Side-chain chemistry of a nanobody against a Haloferax MarR family regulator

How do you hold on to a small protein surface where charged, polar and greasy groups lie side by side? Covering a greasy group is usually favorable, but a polar one gives up its water cheaply only if it gets a partner in return. That is the problem a nanobody, our binder, faces with our target, a MarR family transcriptional regulator from Haloferax.

Here is the target: MTPEQGGHTPLSPRAKQAFEHLQPIIDEYESGMPVTDARQQLQSADQDPDAVDELLNKGYLYEVEGRVYVT

And here is the starting nanobody: QVQLVESGGGVVQPGRSLRLSCAASGFTFDNFVMGWYRQAPGKQRELVAYIVVFNGRTSYADSVKGRFTISRDNSKNTMYLQMNSLKPEDTAVYYCAREGRGSDYGNYWGQGTQVTVSS

Here is the predicted structure of the unmutated complex.
Amino acid sequence: MTPEQGGHTPLSPRAKQAFEHLQPIIDEYESGMPVTDARQQLQSADQDPDAVDELLNKGYLYEVEGRVYVT
Amino acid sequence: QVQLVESGGGVVQPGRSLRLSCAASGFTFDNFVMGWYRQAPGKQRELVAYIVVFNGRTSYADSVKGRFTISRDNSKNTMYLQMNSLKPEDTAVYYCAREGRGSDYGNYWGQGTQVTVSS
Repeated sequence: MTPEQGGHTPLSPRAKQAFEHLQPIIDEYESGMPVTDARQQLQSADQDPDAVDELLNKGYLYEVEGRVYVT
Repeated sequence: QVQLVESGGGVVQPGRSLRLSCAASGFTFDNFVMGWYRQAPGKQRELVAYIVVFNGRTSYADSVKGRFTISRDNSKNTMYLQMNSLKPEDTAVYYCAREGRGSDYGNYWGQGTQVTVSS
């Protein structure tokens, strides 16, 4: 068993691309970005919207009440 | 198995303080966002404060800013809520929560602890 610390686990290439795209957008929001909008941002950028789940599971983003923030 | 156990509730006069604790077990504590919610009679459960356990970032509802402080002690797998300058409007059942994320549906909840602020 290899437990991983949040935010220290390497990202897949698609998740790294997604984080680089989303991070500056999310950082501009005072109240976080709705998770649905984050997925739509990726889809609009021709990226994989499911990369949001990897970012959350690996601790690069966190979610509170349906909104995502940069950890 | 995820467990969240709150303690520290009670009956206090306005202007006094209480400190709530939430003992967590069954998961890697520092990989999650932990929160305190409260539910007054006849109202929806509302988020009071959260803490990103990994880096200690916090956020508060406007109604409690400057009066409540969320914190954690990773060595004890425990989150706290220091509640100062309590008002009757703070009367509620307070719940410890581990926030859901992504494909995880819903929060995990503790049993709740009653806080009553009255003369």

Nothing here is measured: every structure and every effect on binding is a computational prediction. Residues are numbered sequentially along each chain, without an antibody numbering scheme. Each step makes one or more substitutions in the baseline, meaning the best design so far. We begin with a design whose position on the target cannot be reliably modelled.

The first step is Gly102Arg, in the binder's CDR3 loop, and predicted affinity declines from the baseline. Neither version has a dependable placement, so we have no contacts to explain the difference. We keep glycine.

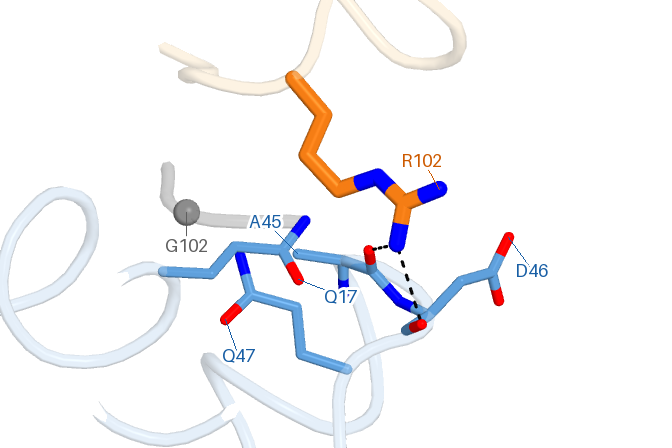
Gly102Arg, with the old binder laid onto the new pose, the old residue in gray, the new one in orange, and target Gln17, Ala45, Asp46 and Gln47 in blue. Dashes in these pictures mark polar contacts in a single prediction; the text goes by what most predictions agree on, which may be fewer bonds.

Next door in CDR3, Ser103Arg gives a large predicted affinity gain. The binder now takes a definite position. Its new arginine forms a salt bridge with target Asp50 and a backbone hydrogen bond with target Asp53, both on a helical part of the surface. It also lies against target Arg39, although both are positive. Plausibly the nearby acids offset that repulsion, and the long side chain reaches a partner that serine cannot. Arg103 joins the baseline.

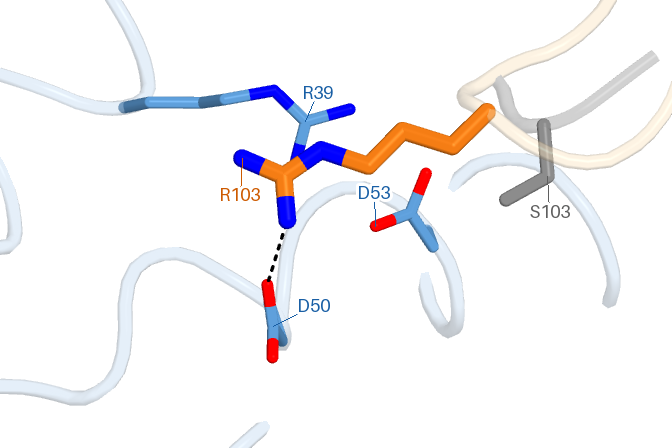
Ser103Arg, shown with target Arg39, Asp50 and Asp53.

Now take Phe54Leu + Glu99Leu, in CDR2 and CDR3. Modelled target engagement is greatly improved relative to the baseline. Binder Phe54 rests on target His8, whereas its replacement rests on Gly6 in the same target loop. Leu99 gives up the glutamate's hydrogen bond to the backbone of target Glu65 but still touches target Val64, and the binder's framework Tyr37 gains a hydrogen bond to Glu65. A neutral, greasy residue may suit a spot between a valine and an acid better than another acid does. We cannot divide the credit between the substitutions, and both are carried forward.

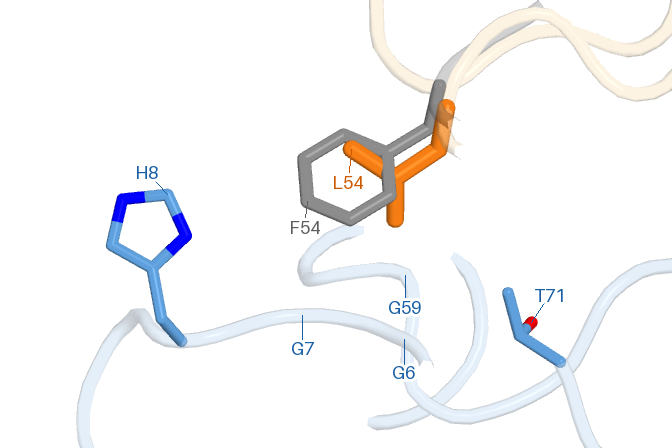
Phe54Leu, shown with target Gly6, Gly7, His8, Gly59 and Thr71.

For Arg103Leu, back in CDR3, the predicted outcome is a large loss of affinity. Leucine cannot make the salt bridge to target Asp50, and it finds no lasting contact of its own. The binder also shifts: its Asn31 and Arg101 lose their hydrogen bonds to target Asn57, and its Leu54 leaves target Gly6. A hydrocarbon seems poorly matched to this charged patch, with consequences across the interface. Arg103 stays.

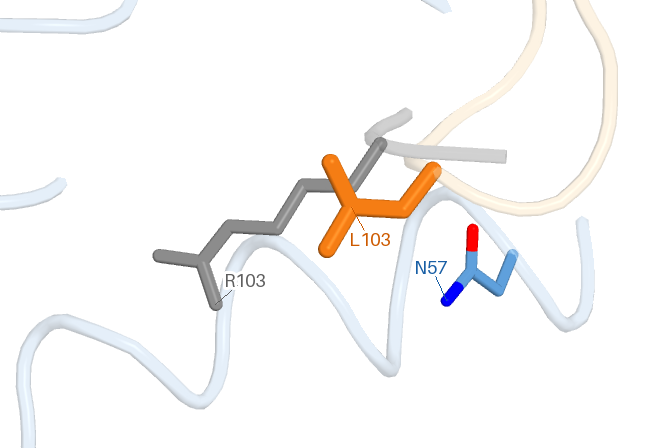
Arg103Leu, with the old binder laid onto the new pose and target Asn57 drawn.

With Leu99Val + Gly102Tyr, both in CDR3, the computed interaction suffers badly. In the baseline, Leu99 sits against target Val64, and Gly102 makes a backbone hydrogen bond to target Glu63. The variant has no trustworthy placement. Valine shortens the reach at one position while tyrosine adds bulk at the other, and this step alone cannot tell us which matters. We keep neither.

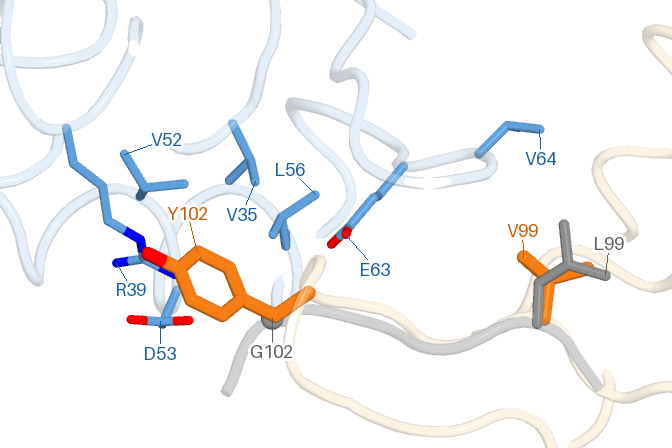
Leu99Val + Gly102Tyr, laid onto the earlier design's pose, with target Val35, Arg39, Val52, Asp53, Leu56, Glu63 and Val64.

After Gly102Gln alone, predicted binding deteriorates sharply. The arrangement that brings this piece of binder backbone to target Glu63 gives way to an uncertain one. Glutamine has the same backbone bonding groups as glycine, so the likely trouble is either room for a side chain or a loop shape that only glycine adopts easily. The baseline stands.

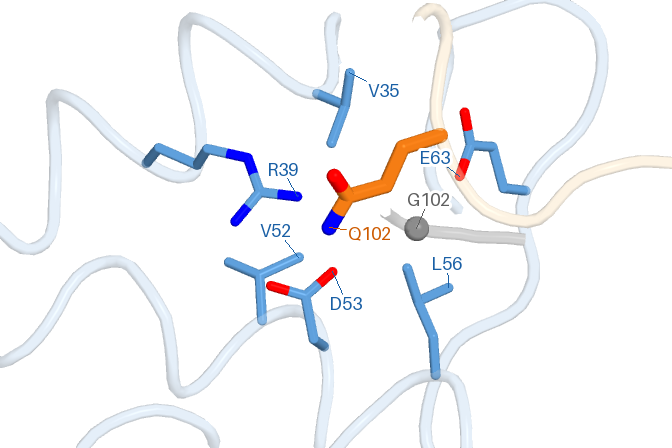
Gly102Gln, laid onto the earlier design's pose, with target Val35, Arg39, Val52, Asp53, Leu56 and Glu63.

Leu99Tyr + Gly102Ile brings a steep decline from the baseline in predicted affinity. A larger ring replaces the leucine at target Val64, and a branched, conformationally restricted residue replaces the glycine at target Glu63. Either could disturb CDR3, but the resulting complex is too uncertain for us to read new contacts. The pair is set aside.

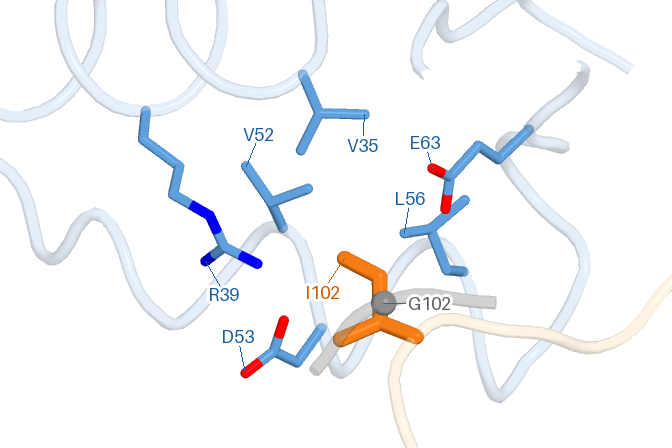
Gly102Ile, shown with target Val35, Arg39, Val52, Asp53, Leu56 and Glu63.

Over in CDR2, Tyr50Pro gives a large predicted affinity loss. The binder's tyrosine lies across Tyr62 and Val64 on a target strand, and with proline no clear binding arrangement emerges. Proline removes the broad aromatic surface, restricts the backbone and lacks an amide hydrogen, so it may harm both the packing and the binder's own structure. We retain Tyr50.

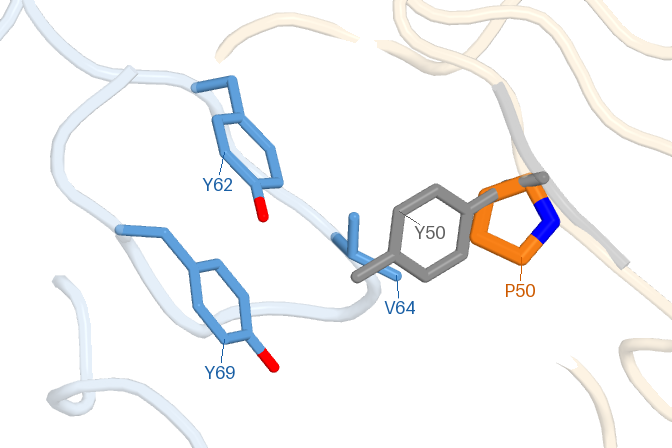
Tyr50Pro, laid onto the earlier design's pose, with target Tyr62, Val64 and Tyr69.

With Val33Trp, in CDR1, the modelled interaction suffers severely. The binder's small valine fits against target Tyr62, while the tryptophan variant cannot be placed with confidence. More hydrophobic surface helps only when there is space for it, and here there probably is not. Valine remains.

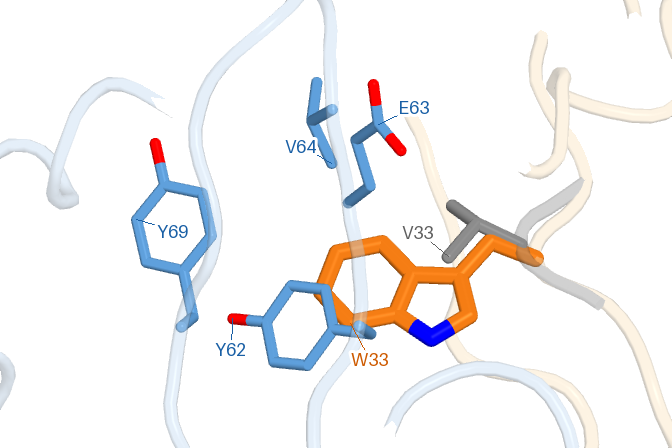
Val33Trp, laid onto the earlier design's pose, with target Tyr62, Glu63, Val64 and Tyr69.

After Val52Trp, in the binder's CDR2, expected binding deteriorates greatly. This valine also touches target Tyr62, and tryptophan again leaves the complex ill defined. Taken together, the two valine positions suggest a close fit around that target ring, with little room for an indole. The baseline is unchanged.

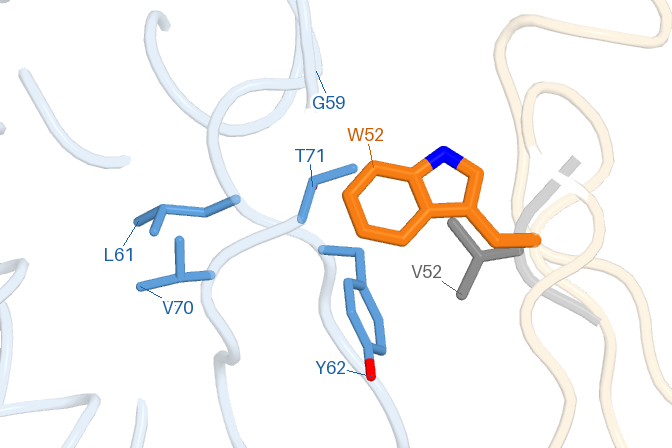
Binder Val52Trp, laid onto the earlier design's pose, with target Gly59, Leu61, Tyr62, Val70 and Thr71.

Now Gly102Tyr by itself: predicted affinity falls far below the baseline. There is no longer a reliable structure in which to find the backbone bond to target Glu63. So this tyrosine is damaging enough without Leu99Val, whose own effect remains unknown. We stay with glycine.

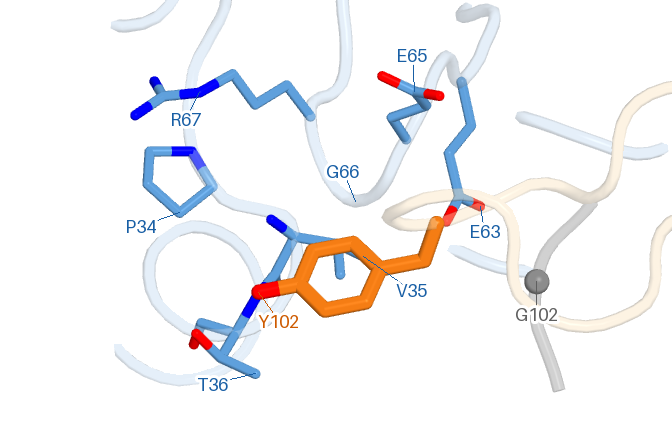
Gly102Tyr, laid onto the earlier design's pose, with target Pro34, Val35, Thr36, Glu63, Glu65, Gly66 and Arg67.

Arg57Phe + Leu99His, in CDR2 and CDR3, gives a heavy predicted affinity loss. Binder Arg57 lies along target Tyr62 and hydrogen bonds to the backbone of target Val70. A phenylalanine side chain cannot supply that bond, and histidine offers target Val64 a more polar neighbor than leucine. Either might contribute, though the variant has no settled position to inspect. Neither is kept.

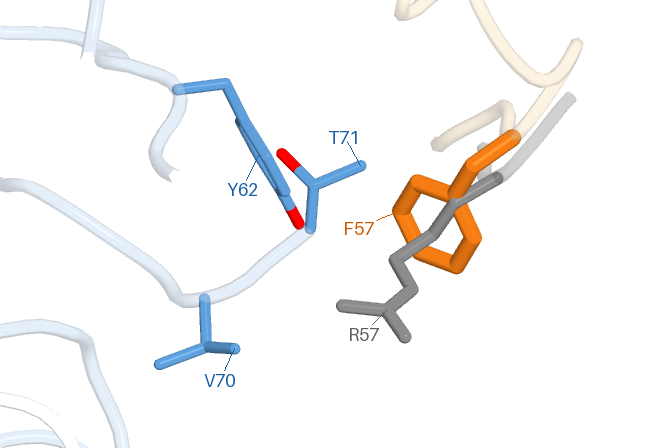
Arg57Phe, shown with target Tyr62, Val70 and Thr71.

With Arg57His + Arg103Asp, in the same two loops, modelled target engagement is comparable to the baseline. His57 only grazes target Tyr62, and Asp103 only brushes target Arg39 and Asp53. The hydrogen bond to target Val70 and the salt bridge to target Asp50 are gone, so the contacts do not explain this result. Perhaps a patch bearing both charges can accommodate either sign at binder position 103, but neither substitution is tested alone. The baseline keeps its arginines.

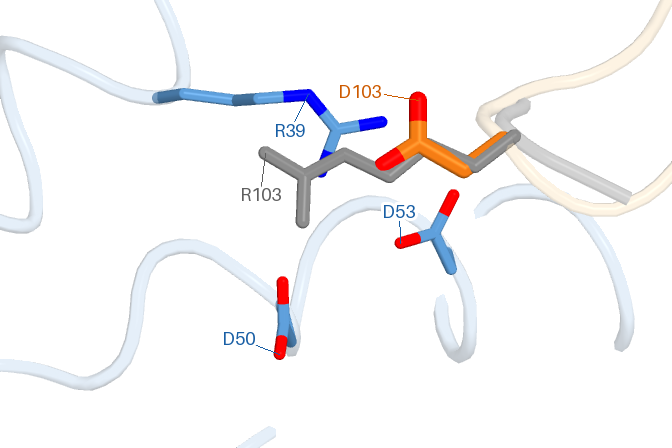
Arg103Asp, shown with target Arg39, Asp50 and Asp53.

For Arg57Tyr, the predicted outcome is a large loss of affinity. The new ring still leans on target Tyr62, but the bond to the backbone of target Val70 disappears, as does the one from binder Asn31 to the backbone of target Asn57. Touching Tyr62 is apparently not enough. Since the histidine variant also lacks the Val70 bond, the bulkier ring and the disturbance elsewhere may matter more here than that bond. Arg57 stays.

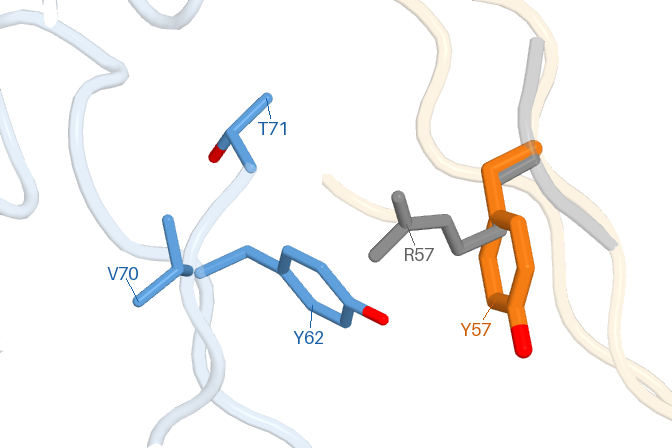
Arg57Tyr, shown with target Tyr62, Val70 and Thr71.

With Asn31Thr + Asn55Ala, in CDR1 and CDR2, the computed interaction suffers. Thr31 loses the asparagine's hydrogen bond to the backbone of target Asn57 and makes no consistent contact. Binder Asn55 only skims target Gln5 and Thr71, and alanine still skims Thr71. The missing bond is the more visible change, although the pairing prevents us from assigning blame. Both asparagines are retained.

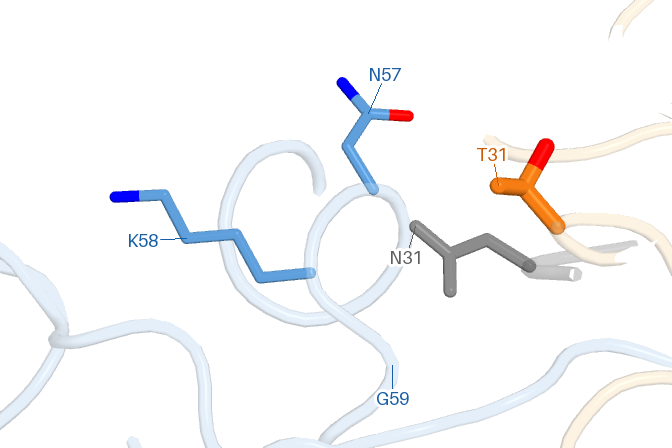
Asn31Thr, shown with target Asn57, Lys58 and Gly59.

After Asn31Gln + Asn55Phe, predicted binding deteriorates steeply, and the binder's position becomes uncertain. Glutamine keeps the amide but adds a carbon, which may spoil its alignment with the backbone of target Asn57. Phenylalanine may crowd the edge near target Gln5 and Thr71. We cannot separate these possibilities, and the baseline holds.

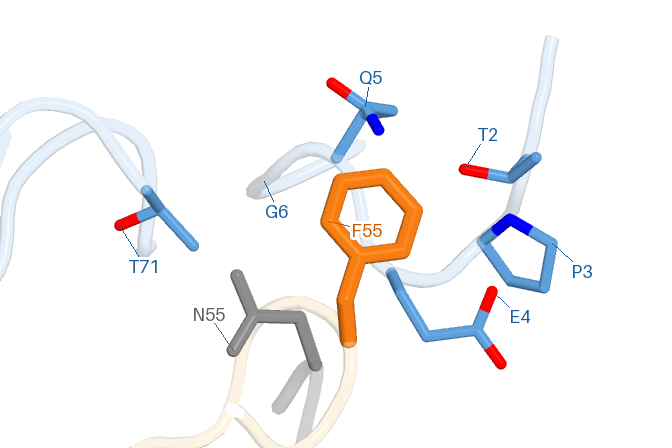
Asn55Phe, laid onto the earlier design's pose, with target Thr2, Pro3, Glu4, Gln5, Gly6 and Thr71.

The best design in this series, then, is Phe54Leu + Glu99Leu + Ser103Arg. It is predicted to bind far better than the start, and its interface is modelled with moderate confidence.

Here is its sequence: QVQLVESGGGVVQPGRSLRLSCAASGFTFDNFVMGWYRQAPGKQRELVAYIVVLNGRTSYADSVKGRFTISRDNSKNTMYLQMNSLKPEDTAVYYCARLGRGRDYGNYWGQGTQVTVSS

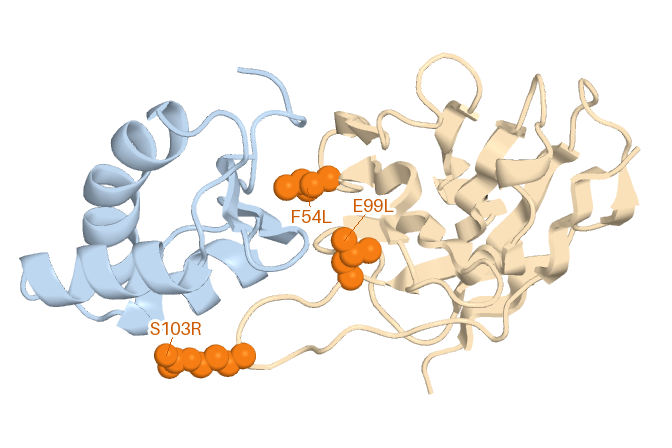
The whole final complex, with the target in pale blue, the binder in pale orange and the side chains that differ from the start as orange spheres.

So what does this target want from a binder? The predictions favor a close hydrophobic fit over target Tyr62 and Val64, supplied by the binder's compact Val33 and Val52, aromatic Tyr50 and aliphatic Leu99. Binder Leu54 meets target Gly6, though the two leucines are supported only as a pair. Around that center, the predictions favor polar partners: binder Asn31 and Arg101 for target Asn57, binder Tyr37 for target Glu65, and binder Arg57 running along target Tyr62 to the backbone of Val70. In CDR3 they favor glycine at 102, next to target Glu63, and arginine at 103, facing target Asp50 and Asp53, with aspartate there tolerated in the company of His57.

They argue against adding a side chain at binder position 102, and against leucine at 103, tryptophan at 33 or 52, proline at 50 and tyrosine at 57. In these models, the better binder fits the greasy strand without crowding it and meets the charged patch with a charged residue.